Scientist: The target is the co-chaperone DjlA N-terminal domain-containing protein from Hyalangium: MTDSPGLESRFYIEVLKLLLQVITSDDQIAPEELTHFSTVARRWNVPASEADVLMERLKQGQPLPAPDMGLLRSRPQDVMEAARTLVGVDQRIDAEELNMLVQIRELLGI

The starting minibinder is: PPTEEERKEIEERIERIKKRREKNLKWHIKQKKKEIKSEESKKKAIEEIIEFIKLELSLYLMKKKELLKKLQ

In silico complex, binder last:
Amino acid sequence: MTDSPGLESRFYIEVLKLLLQVITSDDQIAPEELTHFSTVARRWNVPASEADVLMERLKQGQPLPAPDMGLLRSRPQDVMEAARTLVGVDQRIDAEELNMLVQIRELLGI
Amino acid sequence: PPTEEERKEIEERIERIKKRREKNLKWHIKQKKKEIKSEESKKKAIEEIIEFIKLELSLYLMKKKELLKKLQ
Repeated sequence: MTDSPGLESRFYIEVLKLLLQVITSDDQIAPEELTHFSTVARRWNVPASEADVLMERLKQGQPLPAPDMGLLRSRPQDVMEAARTLVGVDQRIDAEELNMLVQIRELLGI
Repeated sequence: PPTEEERKEIEERIERIKKRREKNLKWHIKQKKKEIKSEESKKKAIEEIIEFIKLELSLYLMKKKELLKKLQ
């Protein structure tokens, strides 16, 4: 169990701030989606306290804190790998998932 | 070509995205106003608001463009 954020954990907190807005920008979030996001955040060693804040705001329909776009743009391939994990592409990508990945690439400038 | 029902659903989704981006922007501006306590904090807050506006606009325009493709 990680008790403080390291450089990697801090990066993935900013990843969550961006990607959750891209993935959930349409409408309400199903409970199973929140469970999935929490599971992925744990896998990334994001502290539960940080992940819970983001998930609660999503659940309440409230804005997320602004992501550090400079940090995210400094590691674009790592952001894209994280995006594939969070979107849930594990076997076959559908058109909606592909469009989300394209949107993320454009936000990163790649 | 999309049905009337499909067109209406896409237009409603675009409106919901617009409202969410507006809500996010208003919230961030309000939070940054609370942080202003000096001229230096004011400059930093303004710079951060500009970056957030760019992000929110990009999210809105990209999602709107993608949904409009479904209308052909």

All structures and binding outcomes here are computed, not measured.

Is the E56L mutant worse at binding than the starting design?

Colleague: Yes, it is predicted to be far worse. The binder's Glu56, on helix 2, only grazes target Gln21, yet with leucine the model cannot settle on a binding arrangement. A polar group may be needed here, though so faint a contact explains little.

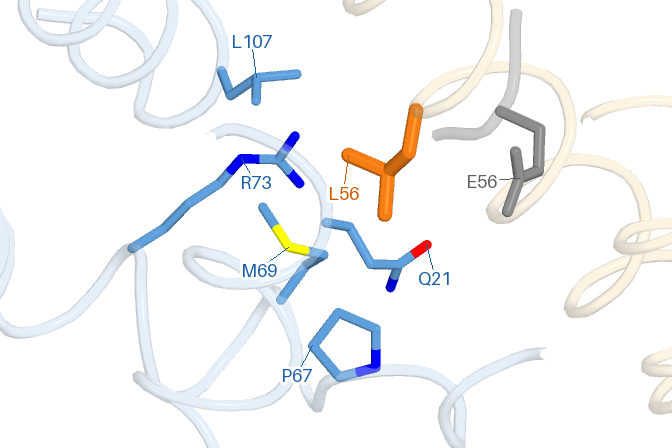
E56L laid onto the earlier pose near target Gln21 and Pro67, with the old side chain gray, the new one orange and target residues blue. Here and below, any dashes link polar atoms that lie close in one sampled model; some don't hold up in repeat predictions, and the text doesn't count them.

Scientist: Would you keep H28E or drop it?

Colleague: Drop it; predicted binding suffers badly. The binder's His28, on helix 1, hydrogen-bonds to the backbone of target Leu64 and rests against Pro65 and Ala66. The mutant has no reliable placement, perhaps because a carboxylate suits this nonpolar loop poorly.

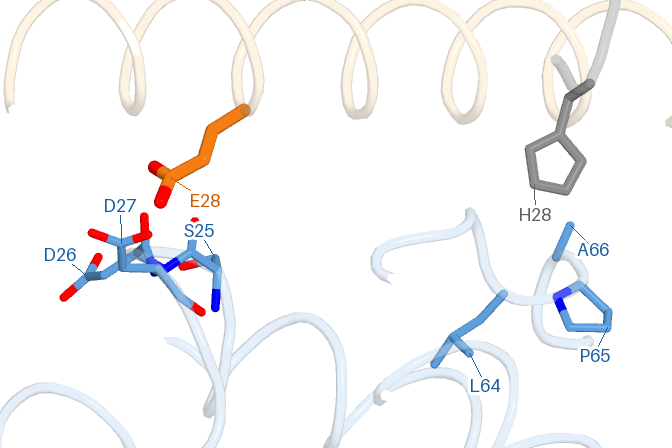
H28E laid onto the earlier pose, with target Leu64, Pro65 and Ala66.

Scientist: Is the interaction likely to be reinforced by I17S?

Colleague: No, likely undermined. Ile17, on binder helix 1, lies against target Asp26, whereas the smaller serine only brushes Ser25 and Asp26, probably covering too little of that loop. Binder Lys63 also loses its hydrogen bond to the target's Val22 backbone.

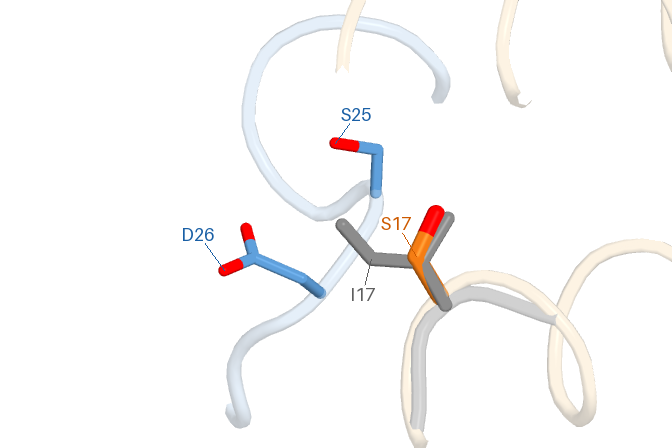
I17S with target Ser25 and Asp26.

Scientist: Is L59M+M62A neutral as far as binding goes?

Colleague: No, it is predicted to be detrimental, and its placement is uncertain. On binder helix 2, Leu59 skims target Gln21, Val22 and Leu107, while Met62 sits against Gln103, Glu106 and Leu107. Alanine would plausibly leave a gap, but neither mutation is tested alone.

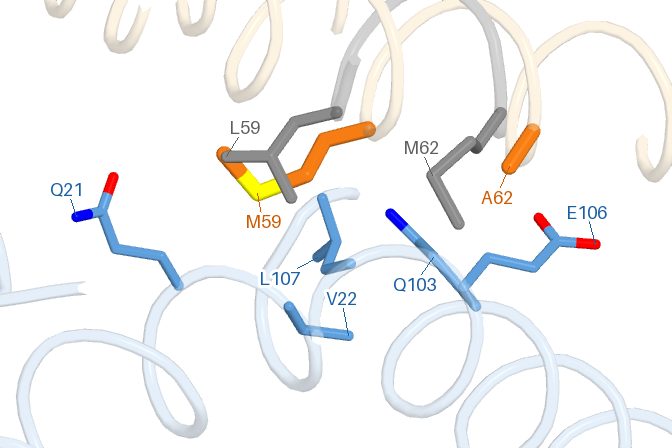
L59M+M62A with target Gln21, Val22, Gln103, Glu106 and Leu107.

Scientist: Would swapping the starting design for L57I improve our hit?

Colleague: Yes, a predicted improvement, making it the current lead. Neither side chain at this helix 2 position makes lasting target contact, so the effect is presumably indirect. Binder Arg20 gains hydrogen bonds to target Gln21 and Thr24, while binder Asn24 loses its bond to Gln21.

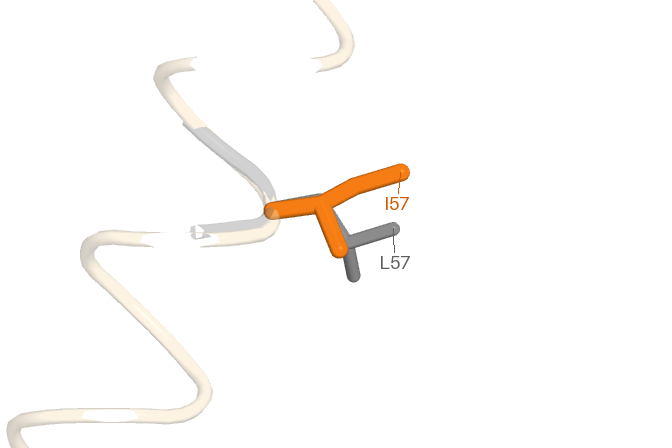
L57I, with no target residue close enough to draw.

Scientist: Is I46L+L55F+E56L worse than the current lead?

Colleague: Yes, far worse in the prediction, with no dependable binding arrangement. Of these helix 2 residues, only Leu55 steadily touches the target, at Pro67 and Met69. E56L already fares badly alone, so this says little about the other mutations.

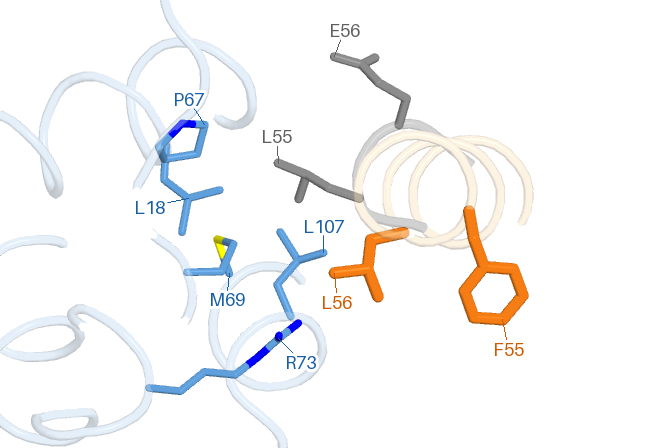
L55F and E56L laid onto the earlier pose, with target Leu18, Pro67 and Met69.

Scientist: Would you keep or drop H28E on the L57I background?

Colleague: Drop it; modelled binding falls steeply and the placement is again uncertain. His28 makes the same contacts with target Leu64 through Ala66 as before, and glutamate appears unable to replace its ring.

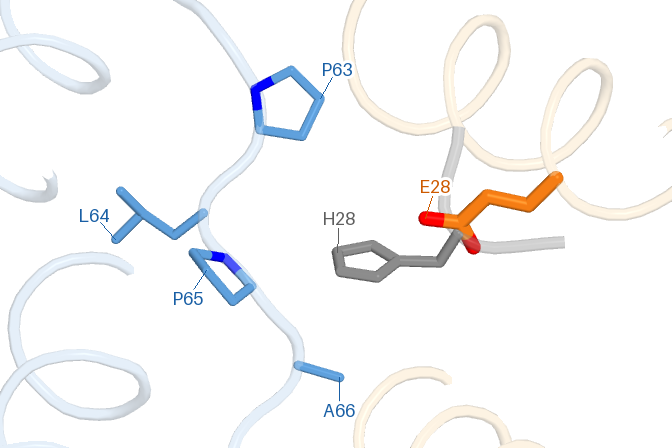
H28E laid onto the earlier pose, with target Pro63 through Ala66.

Scientist: Is I10V+L55F+S58K likely to reinforce the interaction?

Colleague: Yes, likely reinforced, and all three carry forward. Binder position 10 has no steady contact either way. Phe55 keeps leucine's contacts with target Pro67 and Met69 and adds Leu18, Gln21 and Leu107, suggesting that its ring fills this largely hydrophobic patch better. Where Ser58 hardly reaches Leu107, Lys58 lies along Glu106 and Leu107 and hydrogen-bonds to the Glu106 backbone. This mutant cannot apportion the credit.

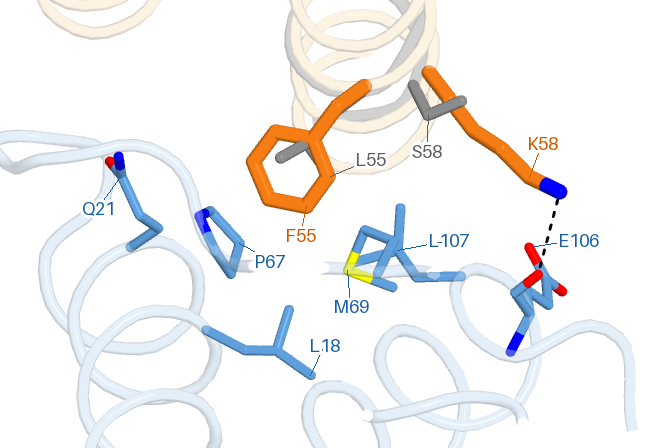
L55F and S58K with target Leu18, Pro67, Met69, Glu106 and Leu107.

Scientist: Is R16L a neutral change?

Colleague: No, it is expected to be highly detrimental. Arg16, on binder helix 1, forms a salt bridge with target Asp26. Leucine cannot pair with that charge, which may be why the model finds no convincing complex.

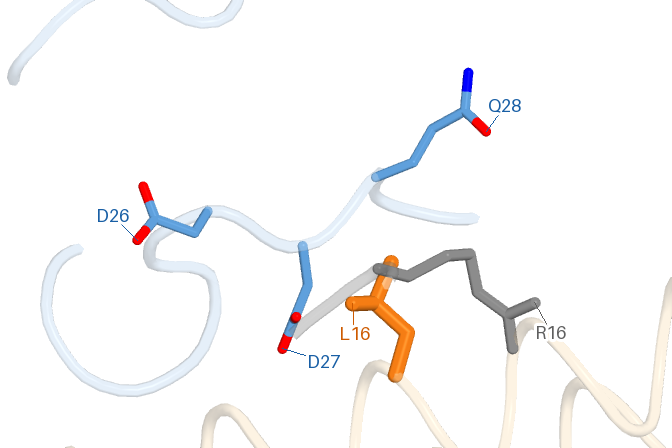
R16L with target Asp26, Asp27 and Gln28.

Scientist: Would swapping the current lead for I17F+K63R improve our hit?

Colleague: No, a large predicted setback. Phe17 leans on target Ser25 instead of Asp26. Lys63, on binder helix 2, nestles against target Val22, Ser25 and Gln103, hydrogen-bonding to Gln103 and the Val22 backbone; arginine only brushes Ser25 and Gln103. Charge alone seems insufficient there, although either mutation could be responsible.

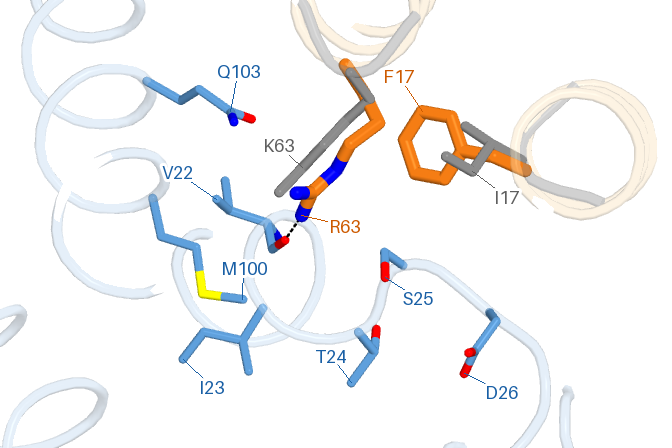
I17F+K63R with target Val22, Ser25, Asp26 and Gln103.

Scientist: Is K58D worse than the current lead?

Colleague: Yes, it is predicted to be worse. Aspartate gives up lysine's contacts with target Glu106 and scarcely reaches Leu107. It is probably too short, and it puts negative charge near a glutamate.

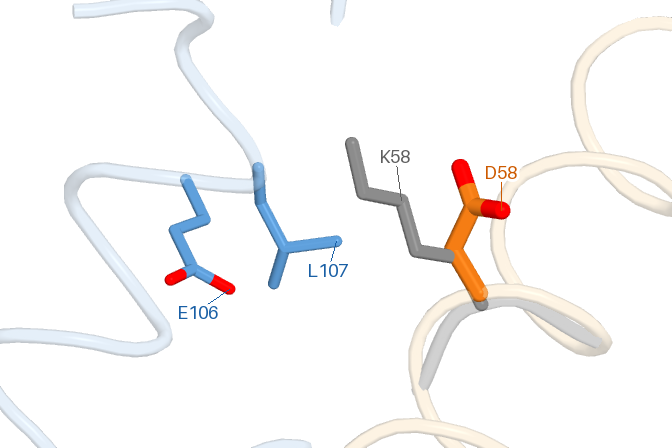
K58D with target Glu106 and Leu107.

Scientist: Would you keep R21A+Q31E or drop it?

Colleague: Keep it; predicted binding improves greatly, so it becomes the current lead. On helix 1, alanine removes binder Arg21's hydrogen bond to target Gln21, and position 31 makes no steady contact before or after. Binder Lys23 gains a salt bridge with target Asp27, and binder Asn24 and Trp27 settle against Leu64, while His28 loses its hold on Leu64 and Pro65. The helix may seat better, but the contacts do not reveal which mutation matters.

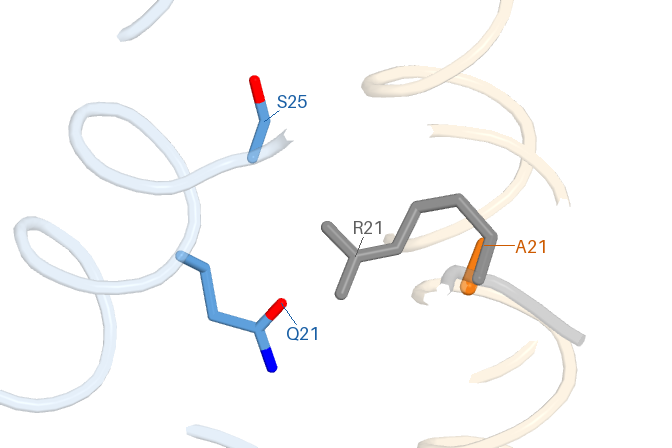
R21A with target Gln21 and Ser25.

Scientist: Is the interaction likely to be reinforced by K58Q?

Colleague: No, likely undermined. Glutamine retains the hydrogen bond to the target's Glu106 backbone and the contact with Leu107, but no longer lies along Glu106. Together with the aspartate result, this suggests that lysine's length or positive charge matters.

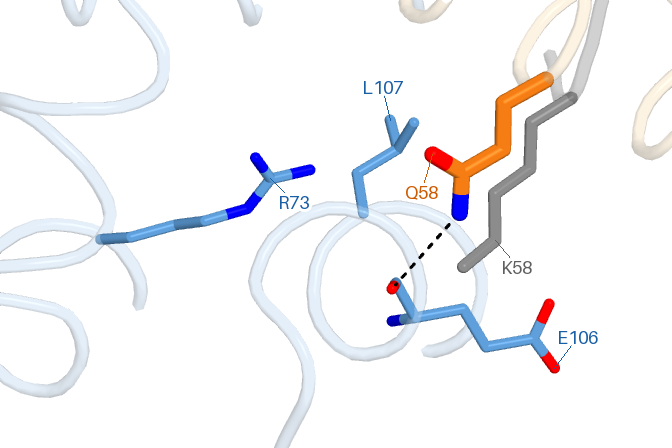
K58Q with target Arg73, Glu106 and Leu107.

Scientist: Is R20S+K23Y neutral for binding?

Colleague: No, it is strongly detrimental in the model. On binder helix 1, Arg20 hydrogen-bonds to target Thr24, pairs with Asp27 and touches Ser25 and Leu64; serine keeps none of this. Tyr23 retains contact with target Pro63 but loses lysine's Asp27 salt bridge and Gly61 backbone bond. Binder Arg16's bridge to Asp26 also goes, so the acidic loop seems to lose much of its anchoring.

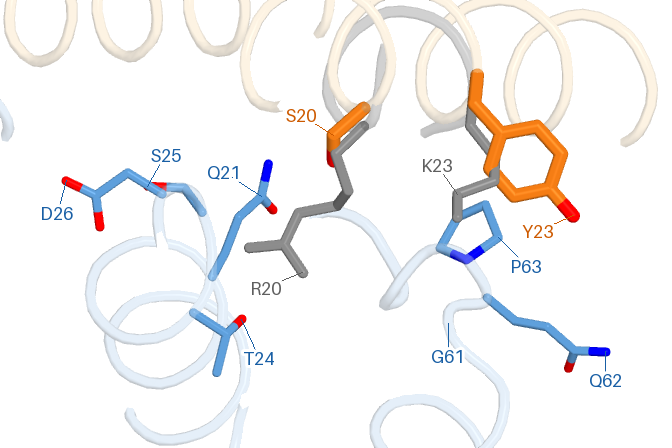
R20S+K23Y with target Thr24, Ser25, Gly61 and Pro63.

Scientist: Would swapping in I17L+E51D+E66V improve our hit?

Colleague: No, a predicted setback. Leu17 keeps contact with target Ser25 but loses Asp26. On binder helix 2, Asp51 loses glutamate's faint touch on target Arg73, and Val66 still meets target Asn99 but cannot hydrogen-bond to it as glutamate does. Any of these losses could contribute.

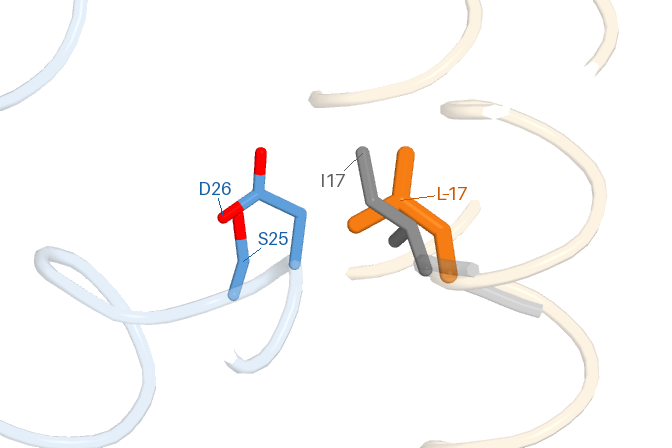
I17L with target Ser25 and Asp26.

Scientist: Is I17T+N24F+K63H worse than the current lead?

Colleague: Yes, far worse by prediction. Thr17 only skims target Ser25 and Asp26. Phe24 rests against target Gln21, Pro63 and Leu64 but forfeits asparagine's hydrogen bonds to Gln21 and the Leu64 backbone. His63 retains lysine's contacts except the bond to the target's Val22 backbone. Lost polar bonds may outweigh the added bulk, though the effects cannot be separated.

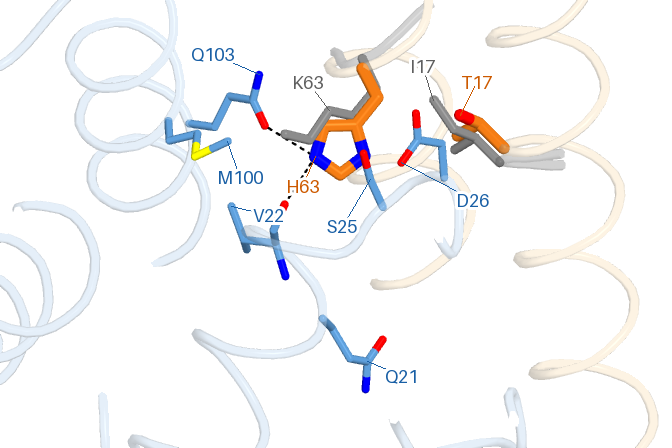
I17T and K63H with target Val22, Ser25, Asp26 and Gln103.

Scientist: Would you keep R20Y+L59Y or drop it?

Colleague: Drop it; expected binding suffers severely, with no trustworthy placement. Tyrosine cannot reproduce binder Arg20's salt bridge to target Asp27, and it may crowd the spot where binder Leu59 meets target Gln21 and Val22. Either could explain the result.

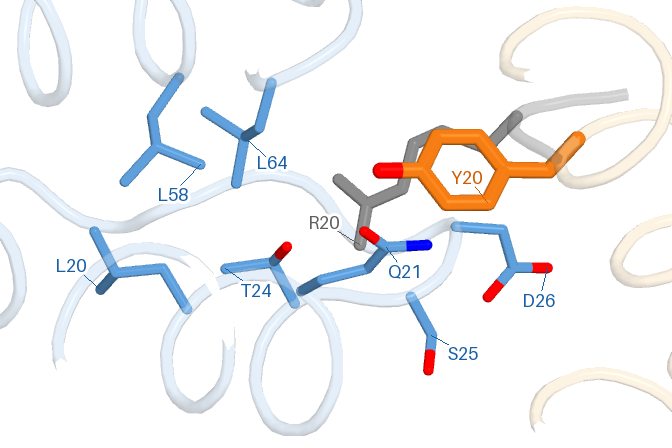
R20Y with target Gln21, Thr24, Ser25, Asp26 and Leu64.

Scientist: Which design comes out best overall?

Colleague: The one carrying I10V+R21A+Q31E+L55F+L57I+S58K, predicted to bind far better than the start, with a confidently modelled interface: PPTEEERKEVEERIERIKKRAEKNLKWHIKEKKKEIKSEESKKKAIEEIIEFIKFEIKLYLMKKKELLKKLQ

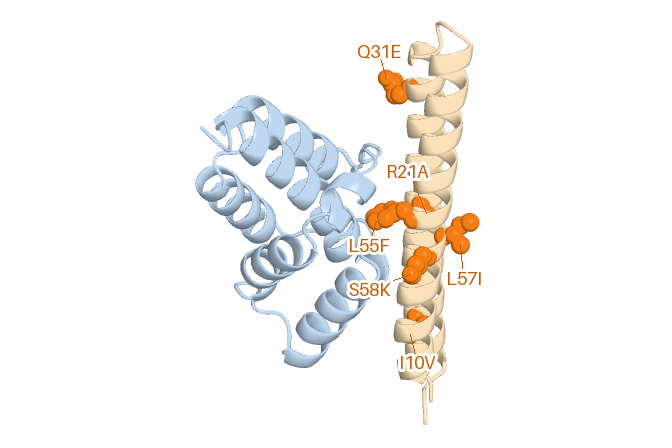
The final complex, with the target pale blue, the binder pale orange and side chains that differ from the start as orange spheres.

Scientist: What does this target want from a binder?

Colleague: On binder helix 1, the predictions favor positive side chains facing target Asp26 and Asp27: Arg13, Arg16, Arg20 and Lys23. Ile17 fits beside them, Asn24 supplies hydrogen bonds, and Trp27 and His28 line the target's loop from Pro63 to Ala66.

On helix 2, they favor hydrophobic Phe52, Phe55, Leu59 and Met62 across the surface around target Val22, Pro67, Met69 and Leu107. Long Lys58 reaches target Glu106, while binder Glu56, Lys63 and Glu66 hydrogen-bond to target Gln21, Gln103 and Asn99, respectively. Several of these preferences rest only on contacts or combined mutations.

The predictions argue against leucine at binder positions 16 or 56, glutamate at 28, serine at 17, and aspartate or glutamine at 58. Every mutant replacing Ile17, Arg20 or Lys63 also fares worse. Positions without lasting target contact still deserve attention, as Ile57 shows.